Student: The target is a GIY-YIG domain-containing protein from Halomonadaceae: MALTTTTWYLYLLECRRGTYVGITNDLTKRYQAHRTGKGARYTRAHPPTALLGAQPFPDRATASQAEYRLKQRTPDQKRHWARQWPVEGWHPESE

The starting design is an 83-residue minibinder: SEERERLRRRIRRMLEEIIRKRESREEMRRRMRRAMRGMSPREKRILAMVLIELYQEAKAEGDERRARILSYLMEAQPELPGQ

Where does it sit?

Tutor: Its third and fourth helices cover a target strand bearing Pro56 and Phe57, loops bearing Pro58 and Trp85, and a helix bearing Arg69. All structures and binding outcomes here are computed, not measured. Each variant is made from, and compared with, the best design so far, our baseline.

Student: What happens with glycine in place of the binder's Met74 and methionine in place of its Gln77?

Tutor: That variant ranks worse and has no reliable placement. Met74 rests against target Pro58, while Gln77 only grazes target Gln55 and Trp85. Glycine may cost packing and loosen the helix, though the mutations aren't separated. The start remains the baseline.

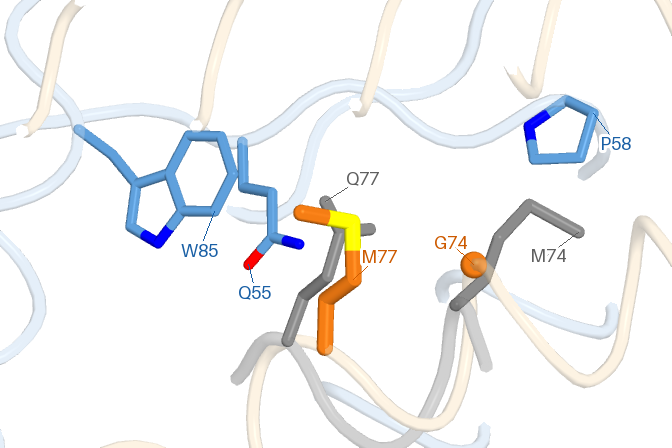
Gly74 and Met77 near target Gln55, Pro58 and Trp85, with old side chains gray, new ones orange and target residues blue. Throughout, dashed lines are the polar contacts of just the one model drawn; only those that persist from model to model count as bonds in the text.

Student: And glutamine in place of Glu75, with phenylalanine in place of Glu79?

Tutor: Predicted affinity is about the same, so the baseline stays. Glu75's salt bridge to target Arg69 disappears, but Gln75 meets target Gln65. Phe79 lies against target Arg69, Leu70 and Arg73, where glutamate merely brushes Arg73. New packing may offset the lost charge pair.

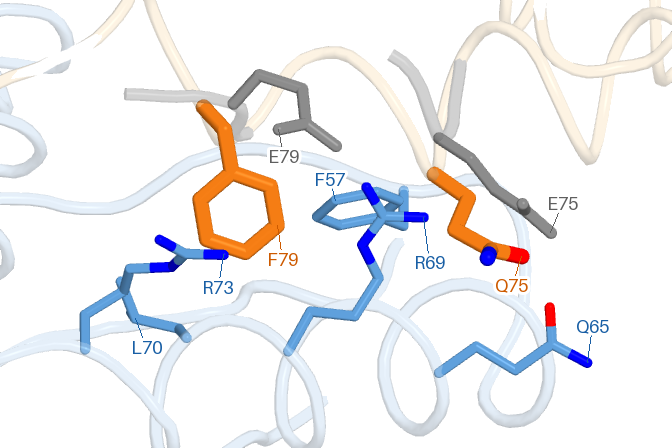
Gln75 and Phe79 with target Gln65, Arg69, Leu70 and Arg73.

Student: Histidine in place of Ile52, with aspartate in place of Leu80?

Tutor: The pair is predicted to diminish binding, and the pose is uncertain. Ile52 covers target Pro56, Phe57 and Pro58, while Leu80 touches the target's Arg73 and Gln77. Either polar replacement could spoil packing.

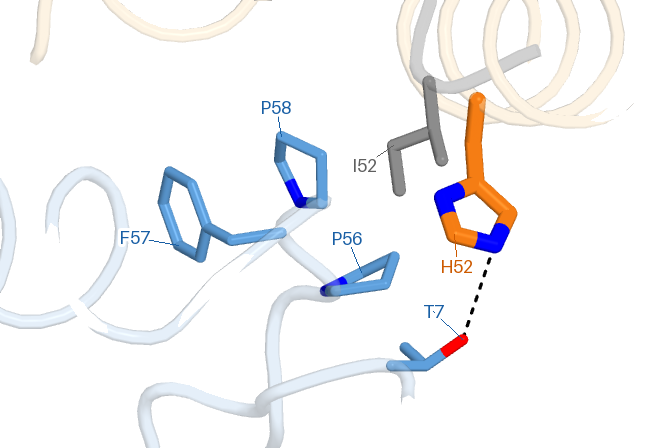
His52 beside target Pro56, Phe57 and Pro58.

Student: What about valine in place of Ala48 and lysine in place of Ile52?

Tutor: This is expected to be a weaker binder, with no clear bound arrangement. Ala48 tucks against target Pro56 and Trp85, where valine may be crowded. Lysine would bring a charge to the nonpolar patch that Ile52 covers.

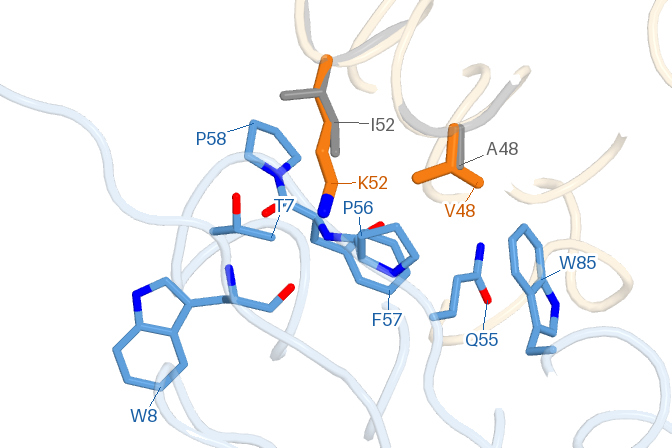
Val48 and Lys52 overlaid on the baseline pose, near target Pro56, Phe57, Pro58 and Trp85.

Student: Histidine in place of Gln56, with leucine in place of Ala76?

Tutor: This ranks better and becomes the baseline. His56 keeps glutamine's hydrogen bond to target Thr5 and adds packing against Thr5 and Pro58. Binder position 76 has no consistent target contact either way, so the histidine ring may explain the gain, but neither mutation is tested alone. Elsewhere, the binder gains contacts with target Trp85 and Thr62 and loses some with target Pro56 and Pro86.

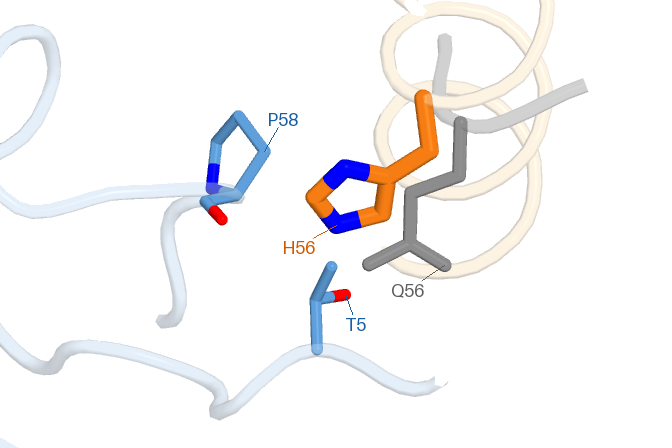
His56 with target Thr5 and Pro58.

Student: From there, histidine in place of Tyr55 and aspartate in place of Glu75?

Tutor: Predicted affinity is far lower, and the new contacts are unresolved. Tyr55 lies against target Pro58, Asp59 and Thr62 and hydrogen-bonds to Asp59, while Glu75 pairs with target Arg69. The shorter replacements may not reach those partners.

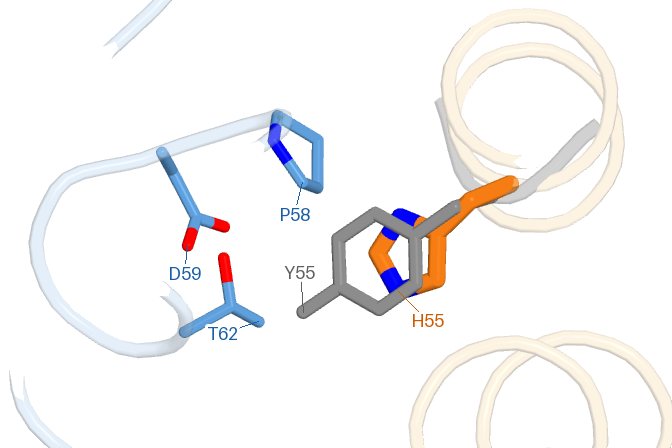
His55 near target Pro58, Asp59 and Thr62.

Student: And just asparagine in place of Tyr55?

Tutor: It ranks far worse, without a dependable pose. Asparagine can hydrogen-bond, so this suggests that tyrosine's reach and broad ring matter.

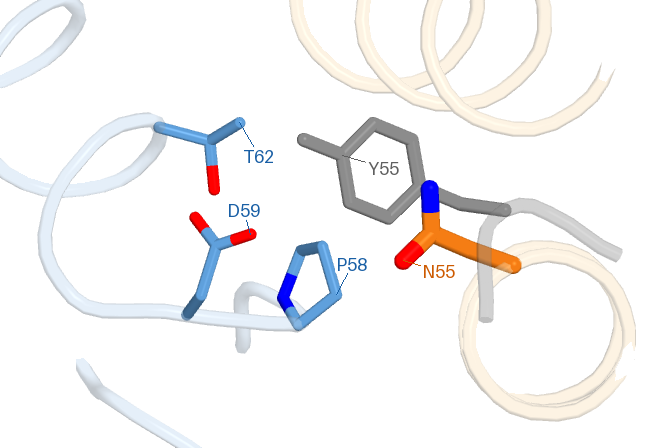
Asn55 near target Pro58, Asp59 and Thr62.

Student: Valine in place of Arg45, with phenylalanine in place of Ile52?

Tutor: By the model, that is far less likely to bind, and no convincing complex emerges. Arg45 leans on target Trp85 and forms a salt bridge with target Glu88. Valine lacks its length and charge, and phenylalanine may be too bulky for Ile52's spot.

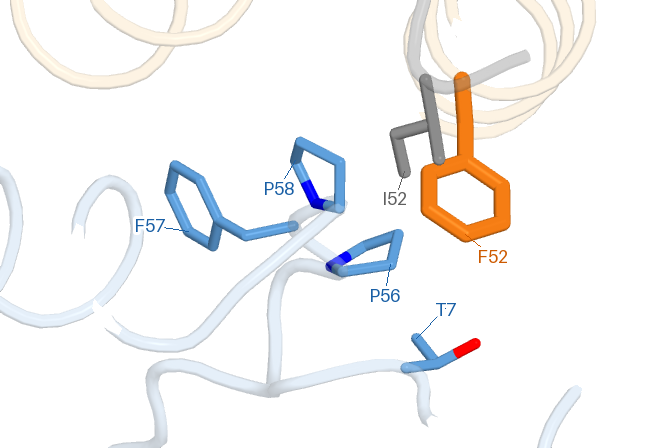
Phe52 beside target Pro56, Phe57 and Pro58.

Student: How does leucine in place of Ile52 fare?

Tutor: It ranks worse and cannot be placed reliably. Leucine matches isoleucine in size but branches farther from the backbone, so the target's Pro56 to Pro58 patch seems sensitive to shape.

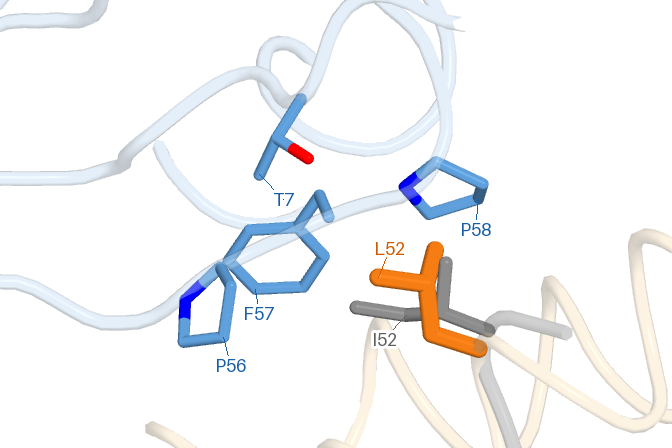
Leu52 beside target Pro56, Phe57 and Pro58.

Student: Arginine in place of Met74?

Tutor: A much weaker binder is expected, with its orientation unsettled. Methionine offers target Pro58 a flexible, nonpolar surface, and a large charged group probably fits poorly there.

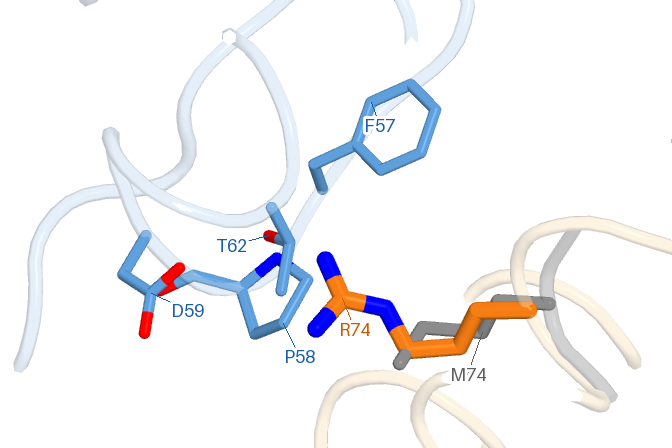
Arg74 overlaid on the baseline pose, near target Phe57, Pro58, Asp59 and Thr62.

Student: Aspartate in place of Arg45?

Tutor: That is predicted to diminish binding sharply, leaving no trustworthy pose. Aspartate is probably too short to reach target Trp85, and it may repel target Glu88, which arginine attracts.

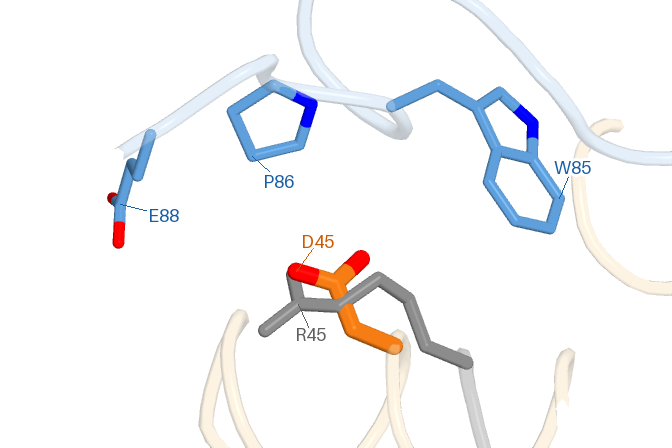
Asp45 with target Trp85, Pro86 and Glu88.

Student: What does lysine in place of the binder's Gln77 do?

Tutor: The ranking is essentially unchanged, and the mutation isn't kept. Lysine gives up glutamine's contact with target Trp85. Binder Arg45 also leaves Trp85, while it and binder Pro41 regain target Pro86, so the shifts may balance.

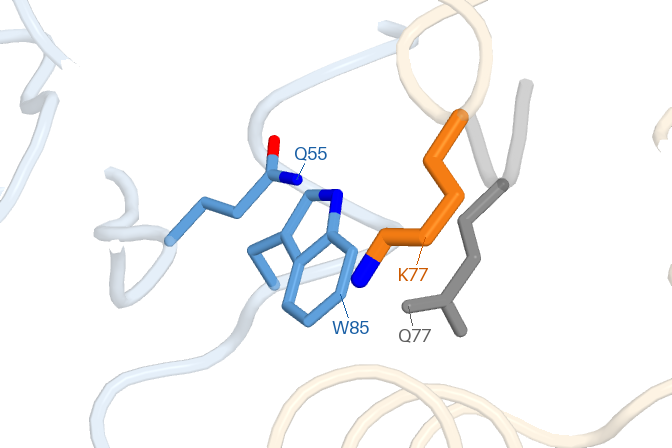
Lys77 near target Gln55 and Trp85.

Student: Isoleucine in place of Ala48, with tyrosine in place of Ile52?

Tutor: This variant ranks far worse, and its bound geometry is unclear. Ala48 sits against target Trp85, and Ile52 against target Pro56 to Pro58. Either larger side chain could push the helix away.

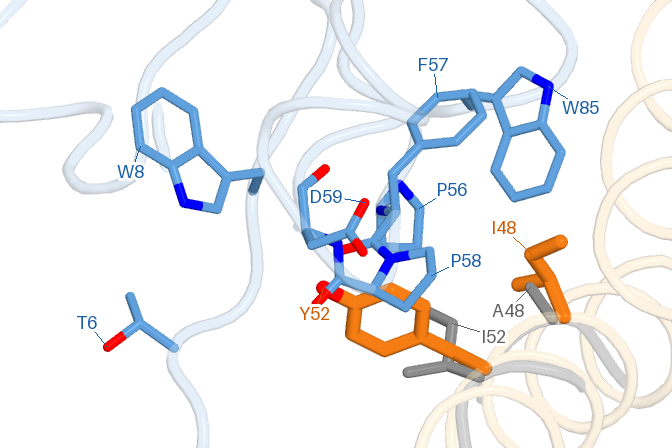
Ile48 and Tyr52 overlaid on the baseline pose, near target Pro56, Phe57, Pro58 and Trp85.

Student: Methionine in place of Pro78?

Tutor: This is predicted to boost binding greatly, making it the new baseline. Proline only skims target Gln55 and Trp81, whereas methionine settles against target Arg69, Leu70 and Trp81. It plausibly covers hydrophobic surface beyond proline's reach, and removing proline may also help the helix. Contacts with target Pro56 and Pro86 return, although binder Arg45 leaves target Trp85.

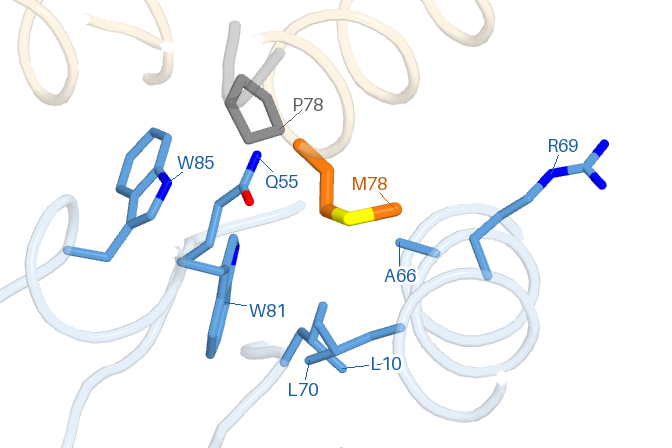
Met78 with target Gln55, Arg69, Leu70 and Trp81.

Student: Serine in place of Gly82?

Tutor: Predicted affinity holds about level, so glycine stays. Serine gives this loop position, previously without a steady partner, a hydrogen bond to target Gln84. Competition from water may cancel its value.

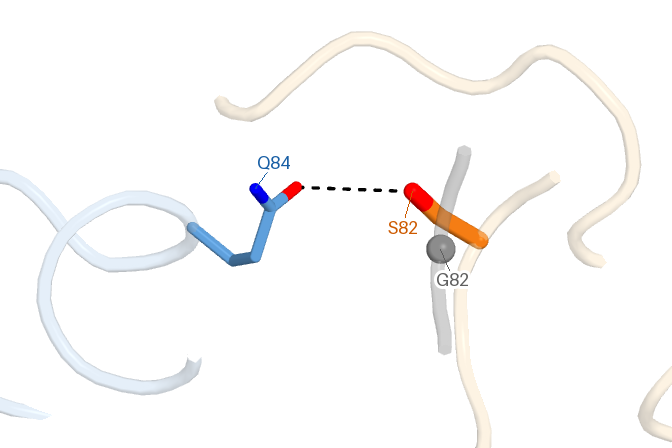
Ser82 with target Gln84.

Student: Valine in place of Ile52?

Tutor: By the model, it is less likely to bind. Valine keeps target Phe57 and Pro58 but loses Pro56, and binder Tyr55 stops packing against target Asp59. Isoleucine's extra carbon apparently completes the fit.

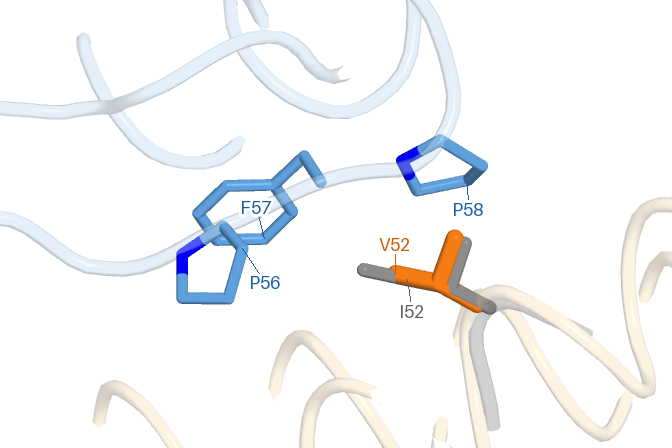
Val52 beside target Pro56, Phe57 and Pro58.

Student: Which design is best overall?

Tutor: The one carrying His56, Leu76 and Met78, which ranks far better than the start and has a confidently predicted interface: SEERERLRRRIRRMLEEIIRKRESREEMRRRMRRAMRGMSPREKRILAMVLIELYHEAKAEGDERRARILSYLMELQMELPGQ

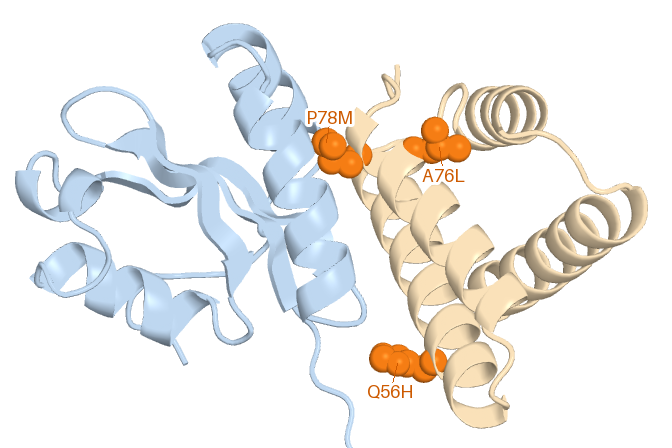
The final complex, target pale blue and binder pale orange, with changed side chains as orange spheres.

Student: So what does this target want?

Tutor: The predictions favor fitted nonpolar packing: Ile52 on target Pro56 to Pro58, Met74 on target Phe57 and Pro58, and Met78 against target Arg69, Leu70 and Trp81. They also favor Tyr55's ring and hydrogen bond at target Asp59, and the binder's long, positive Arg45. Its His56 and small Ala48 look suitable, though only paired mutations support them. The predictions argue against reshaping Ile52, shrinking Tyr55, or placing arginine at 74 or aspartate at 45.